Point mutations in a minibinder against a bacterial cupin protein

The target was a bacterial Cupin 2 conserved barrel domain-containing protein.

Target sequence: MTYIDPVQASPANYQTLMENEHVRVLGMTLKAGEKDQPHSHPSETVYFVKGAKVKIHMPNGEAMDADIPDGHIMWHEEWTHQVENVGSNDLYAIIVENKSAAS

Starting minibinder sequence: GNSRDLSGNLNDPEELKRFEKLFEAVEKLLEARAKGEDDFDEKFDWSGVPEDVAQLVKKMMNFSTEYLEVLRDVFAALFEEAKKRLAQ

Predicted starting complex, target first:
């Protein structure tokens, strides 16, 4: 599976807020009805400033529905996915990527 | 337990407490590293730590200090904001 950088693949949705050799902090925006491009993250912590109803598409064809509230926080190991905002609210999240992680 | 992710909502007081345990573990891991100690796993009080938090902490023992310091700072800011909201 090829690692796909979110800032390169989906630049309308992922903005680098800070970066060094060990960590990258992204701002993620996904407007209501919008779908980003498939992309990867290393081990990451995500805080949803503004949540949304999403469908998360996995490379194996599986999808997961989530109704993410404002204030939701999660940690996830390295993964590749595509996020679809299926609700009526714009999503905004802060993502802290561990650039030196092997999961 | 699920070792591949951890989630919750910082606006929920019970879940905030759960994530505070993660924050405390990260703080103590960083303190141990600053002292050059390699026995964090043996010394840390795992009693009362939810299994999903414990599994994540054990993975974080392999993360770089620089990443953990940024994560600690982000957690500190998020926890302060959540506490303000819950105190209202």
């Amino acid at each position: 599976m090829t690692y796909i950088d979110p800032v390169q693949a989906s630049p309308a949705n992922y903005q680098t807020l800070m970066e060094n050799e060990h960590v990258r902090v992204l701002g993620m925006t996904l407007k209501a009805g919008e779908k980003d491009q498939p992309h990867s993250h290393p081990s990451e912590t995500v805080y949803f400033v503004k949540g949304a109803k999403v469908k998360i598409h996995m490379p194996n064809g599986e999808a997961m529905d989530a109704d993410i509230p404002d204030g939701h926080i999660m940690w996830h190991e390295e993964w590749t996915h595509q996020v679809e905002n299926v609700g009526s609210n714009d999503l905004y999240a802060i993502i802290v990527e561990n650039k030196s992680a092997a999961s | 337990g699920n070792s591949r992710d951890l989630s919750g909502n910082l606006n929920d007081p019970e879940e905030l407490k759960r994530f505070e345990k993660l924050f405390e573990a990260v703080e103590k891991l960083l303190e141990a590293r600053a002292k050059g100690e390699d026995d964090f796993d043996e010394k840390f009080d795992w009693s009362g730590v939810p299994e999903d938090v414990a599994q994540l902490v054990k993975k974080m023992m392999n993360f770089s200090t620089e990443y953990l310091e940024v994560l600690r700072d982000v957690f500190a800011a998020l926890f302060e904001e959540a506490k303000k909201r819950l105190a209202q």

Every structure and every verdict on binding below came from prediction, not from measurement.

The first variant, Y67A in binder helix 3, was predicted to make the binder less sticky toward the target. The tyrosine had rested against target V23, V96, E97 and N98 and hydrogen-bonded to the V96 backbone. The alanine variant could not be placed reliably, so its contacts were unknown, but a methyl group presumably could not replace the ring and hydroxyl. The starting design remained the parent sequence.

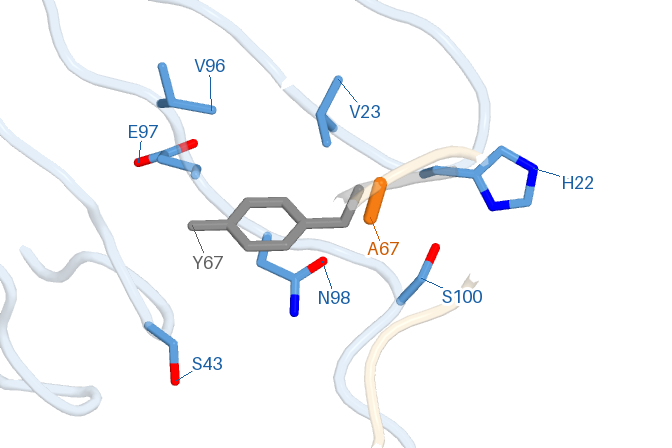
Y67A, with the old side chain in gray, the new one in orange, and target residues including V23, V96, E97 and N98 in blue. Only one of the repeated predictions is pictured each time, with dashes for its possible hydrogen bonds; the text counts only contacts that most of the models share.

Predicted binding improved after G8F, in binder strand 1. The glycine backbone had hydrogen-bonded to target H72 and I73. Phenylalanine kept the backbone pairing with I73 and also packed against that residue, and this added nonpolar contact probably explained the gain. It came despite the loss of the H72 bond and of the contacts that binder N9, L10 and K59 had made with target D70, Y47 and E77, respectively. G8F was carried forward.

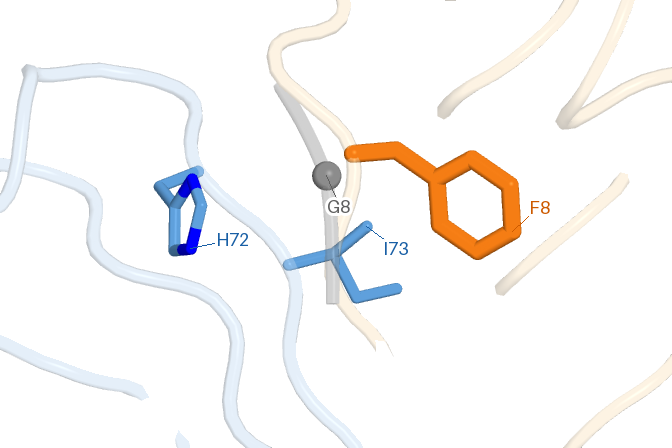
G8F beside target H72 and I73.

The R4K variant probably bound about as well as its parent and was not kept. In the loop before binder strand 1, both residues lay against target E77 and paired with its backbone, as expected for an exchange of one long, positive side chain for another.

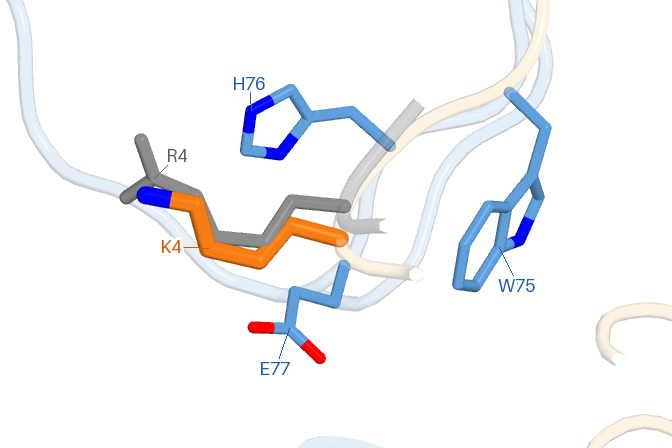
R4K with target W75, H76 and E77.

F19M, in helix 1, yielded a binder predicted to grip less firmly than the parent sequence. Phenylalanine had leaned on target I73, whereas methionine made no lasting contact with the target. A flexible chain was apparently a poor substitute for a broad, rigid ring, and F19 stayed.

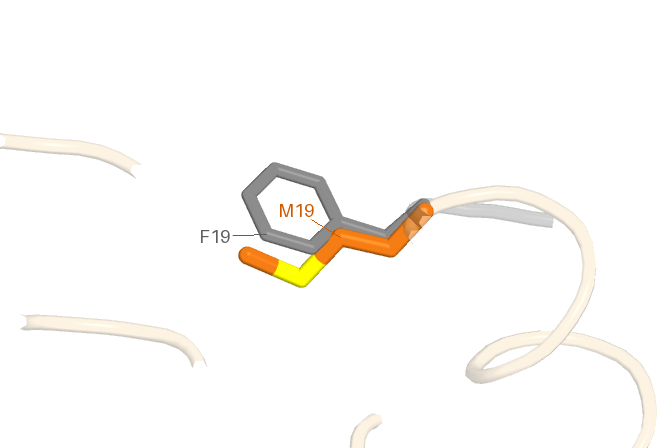
F19M, with the old binder overlaid on the new pose and no target residue near enough to draw.

With K59V, in binder helix 2, binding was likely to be comparable. Lysine and valine both packed against target W75, which suggested that the hydrocarbon part of the lysine mattered more here than its charge. The parent was unchanged.

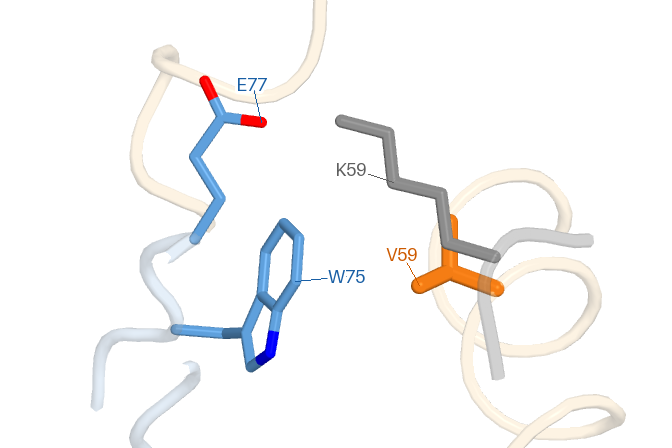
K59V near target W75 and E77.

S64E left the binder no more or less sticky in the prediction. In the loop before helix 3, serine had only grazed target H22 and S100, and the longer glutamate settled against both. Binder V70 also gained contact with target M18, while binder Y67 lost its hydrogen bond to the target V96 backbone. These changes may have cancelled out, and the mutation was dropped.

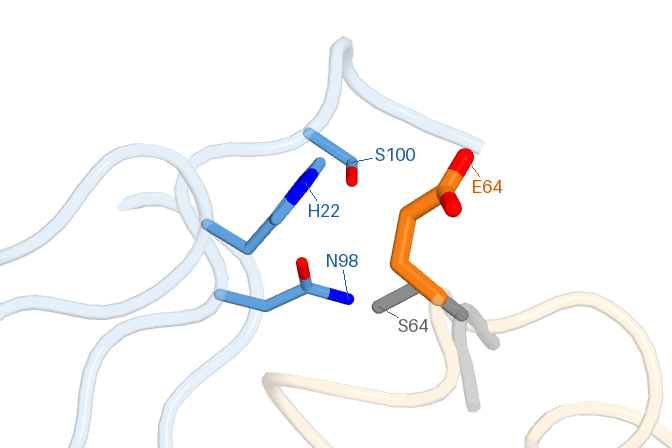
S64E with target H22, N98 and S100.

Predicted binding was reduced when Y67A was tried again, now on the parent carrying G8F. Alanine merely brushed target H22, V23 and N98, giving up the tyrosine's broad packing and its bond to the V96 backbone. Binder K59 gained a salt bridge to target E77, and binder F63 and S64 met target N98 and H22, respectively, but that evidently did not make up for the missing ring. Y67 was retained.

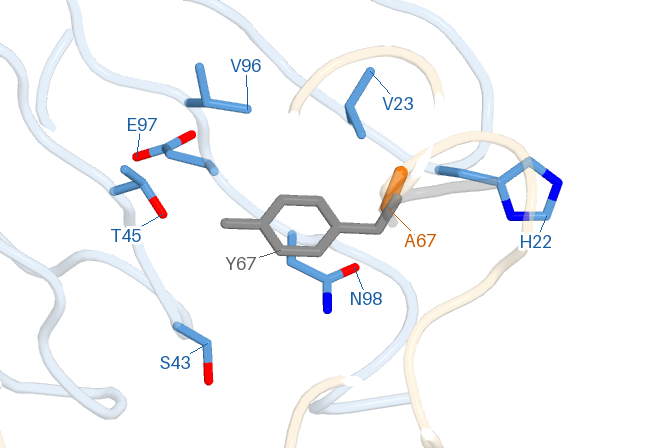
Y67A among target residues including H22, V23, V96 and N98.

The V74L variant, in binder helix 3, probably bound far better. Valine had made no consistent target contact in the parent, while leucine just reached target V96, and binder E66 gained a hydrogen bond to target N20. The longer side chain may have filled space over the target's nonpolar strand surface, although such modest contacts did not explain the size of the gain. V74L joined G8F in the parent sequence.

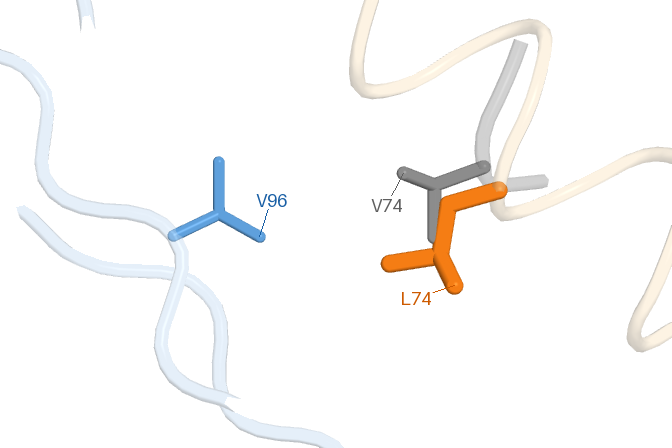
V74L next to target V96.

D5N, in strand 1, gave a binder expected to grip just as firmly as the new parent. Aspartate and the similarly shaped asparagine both sat against target H76, so the negative charge seemed dispensable. The mutation was not adopted.

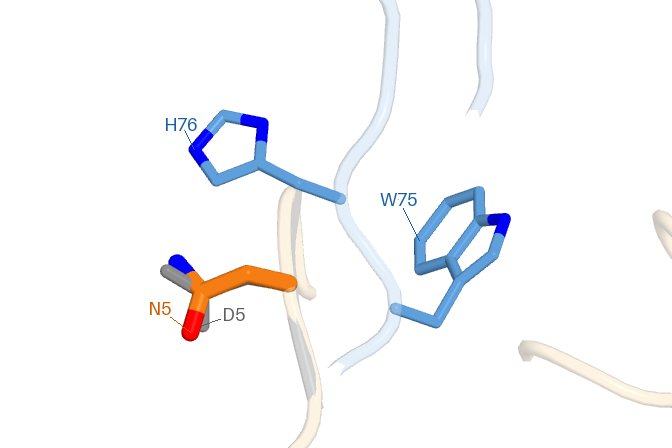
D5N with target W75 and H76.

With L71K, in binder helix 3, binding was likely to be far poorer. Leucine had nestled against target T45 and V96, and the lysine variant gave no trustworthy arrangement of the complex. A plausible reason was the cost of stripping water from a charged group to bury it against uncharged side chains. L71 stayed.

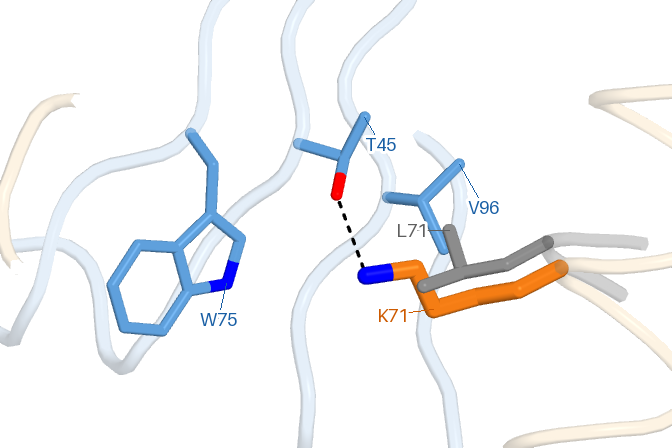
L71K with target T45, W75 and V96.

L6I, in strand 1, made the modelled binder neither more nor less sticky. Isoleucine preserved the backbone hydrogen bond with target W75 and added packing against that residue, as did binder F63. The extra contact brought no evident benefit, and the parent kept its leucine.

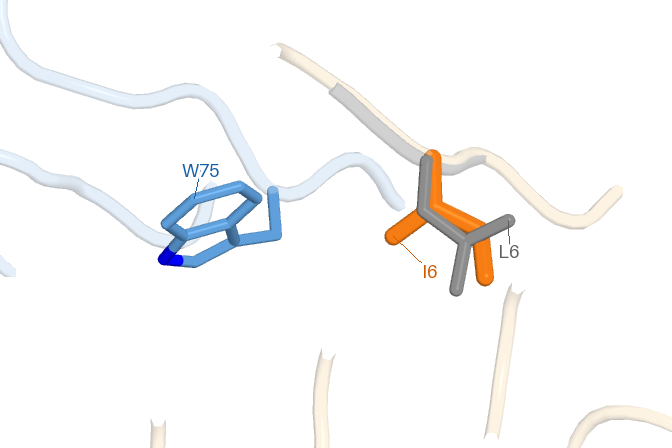
L6I beside target W75.

Predicted binding was essentially unchanged after R4D. In this parent, the binder's loop arginine had touched target H76 and E77 and formed a salt bridge with E77. Aspartate kept only the backbone pairing with E77, and the bond from binder E66 to target N20 also disappeared. Together with R4K, this tolerated charge reversal suggested that position 4 worked mainly through its backbone. R4D was not carried forward.

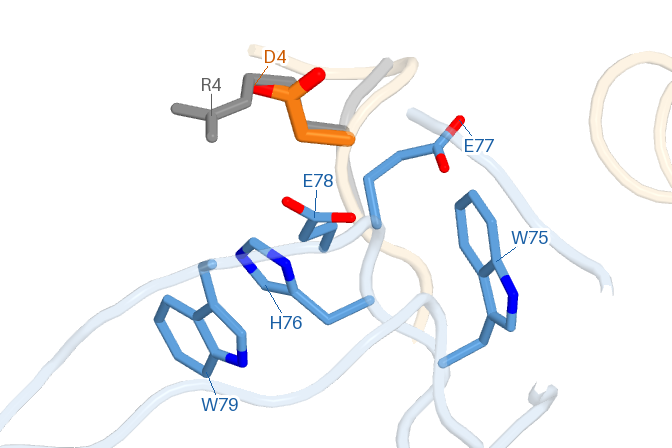
R4D alongside target W75 through W79.

The L6F variant probably bound far worse and was discarded. Like isoleucine, phenylalanine kept the backbone bond to target W75, and both it and binder F63 packed against that residue. This time, however, binder S7, E66 and Y67 lost their respective hydrogen bonds to target H72, N20 and the T45 backbone. The bulky ring may have shifted the binder in a way that the smaller aliphatic side chains did not.

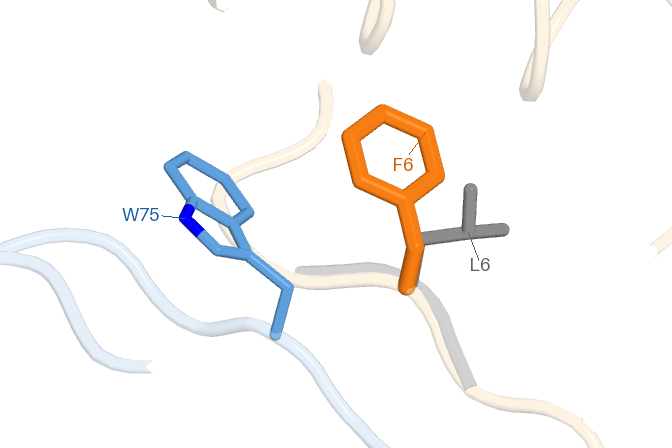
L6F beside target W75.

F8V, in strand 1, yielded a binder predicted to hold the target less firmly. Valine retained the backbone bonds to target H72 and I73 and still touched I73, but its smaller side chain presumably covered less surface. Neighbouring binder S7 also lost its packing against target H72 and M74, although binder F63 gained contact with target W75. F8 remained in the parent.

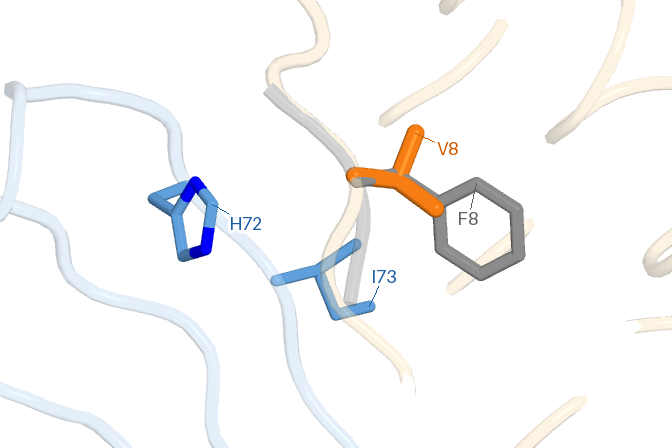
F8V with target H72 and I73.

With N62T, in binder helix 2, binding was likely to be much the same, and the mutation was left out. Neither residue engaged the target steadily. The bond between binder E66 and target N20 vanished without a penalty, as it had with R4D, so it was unlikely to have been the main benefit of V74L.

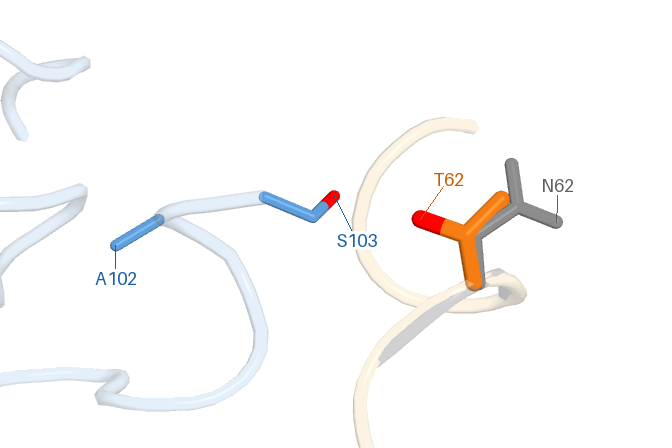
N62T near target A102 and S103.

L78A, in helix 3, rendered the binder stickier in the prediction. Alanine still contacted target Y47, as leucine had. Binder L74 now reached Y47 too, binder V70 met target V96, and binder R4 hydrogen-bonded to the target E78 backbone. In exchange, binder S7 lost its bond to target H72 and its contact with M74, and binder L10 lost its backbone pairing with target G71. The smaller side chain may have let the helix seat more closely. L78A entered the parent sequence.

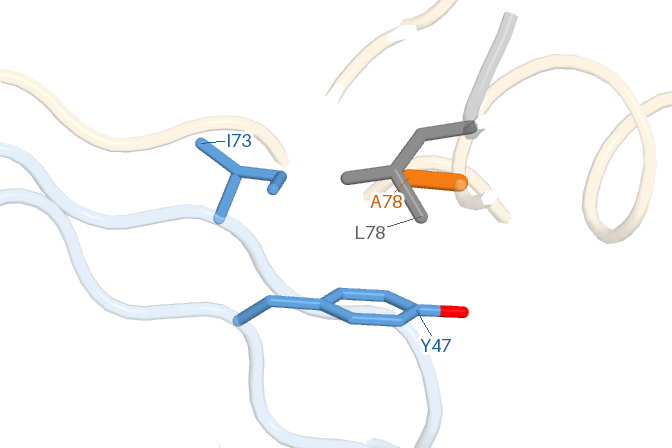
L78A with target Y47 and I73.

Computed binding fell after F19L, in binder helix 1. Leucine still touched target I73, so the contacts alone did not explain the drop. Since methionine had also fared worse, the position seemed to prefer an aromatic ring, perhaps for its fit against both I73 and the rest of the binder. F19 was kept.

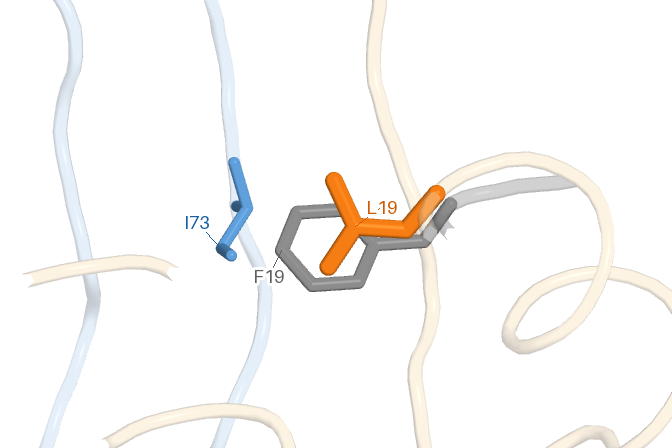
F19L next to target I73.

The S3L variant probably bound about equally well and was not taken up. In the binder's N-terminal loop, serine had skimmed target W75 and E77, whereas leucine packed against W75. A nonpolar contact from a potentially mobile chain end may have been worth little.

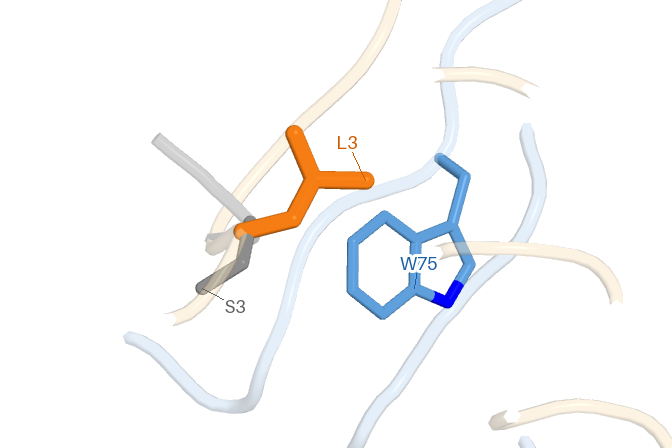
S3L beside target W75.

The best design overall carried G8F, V74L and L78A. It had a confidently modelled interface and was predicted to bind far better than the start.

Final sequence: GNSRDLSFNLNDPEELKRFEKLFEAVEKLLEARAKGEDDFDEKFDWSGVPEDVAQLVKKMMNFSTEYLEVLRDLFAAAFEEAKKRLAQ

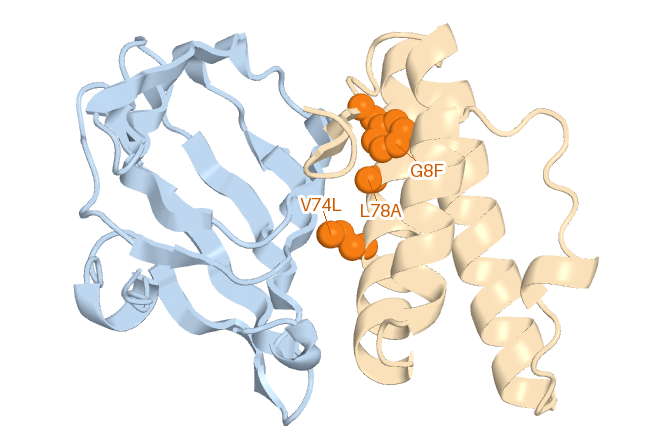
The whole final complex, with the target in pale blue, the binder in pale orange, and side chains that differ from the start as orange spheres.

Taken together, the predictions favored a binder that paired its backbone with the target and laid a largely nonpolar helix over the neighbouring strands. Binder positions 4, 6 and 8 supplied the pairing, with target E77, W75 and I73. Position 4 accepted either charge, position 6 suited leucine or isoleucine, and position 8 did best with phenylalanine. Binder position 19 also preferred phenylalanine, which joined binder F8, L10 and F75 around target I73.

On binder helix 3, the predictions favored tyrosine at 67 against target V23 and V96 through N98, leucine at 71 against target T45 and V96, leucine at 74 against target Y47 and I94, and a small alanine at 78 beside target Y47. They argued against shrinking the binder's aromatic side chains at 8 or 67 or replacing the one at 19, and most strongly against lysine at 71 or phenylalanine at 6. The mutations tried at binder positions 3, 4, 5, 59, 62 and 64 made little difference to predicted binding, even when they added contacts.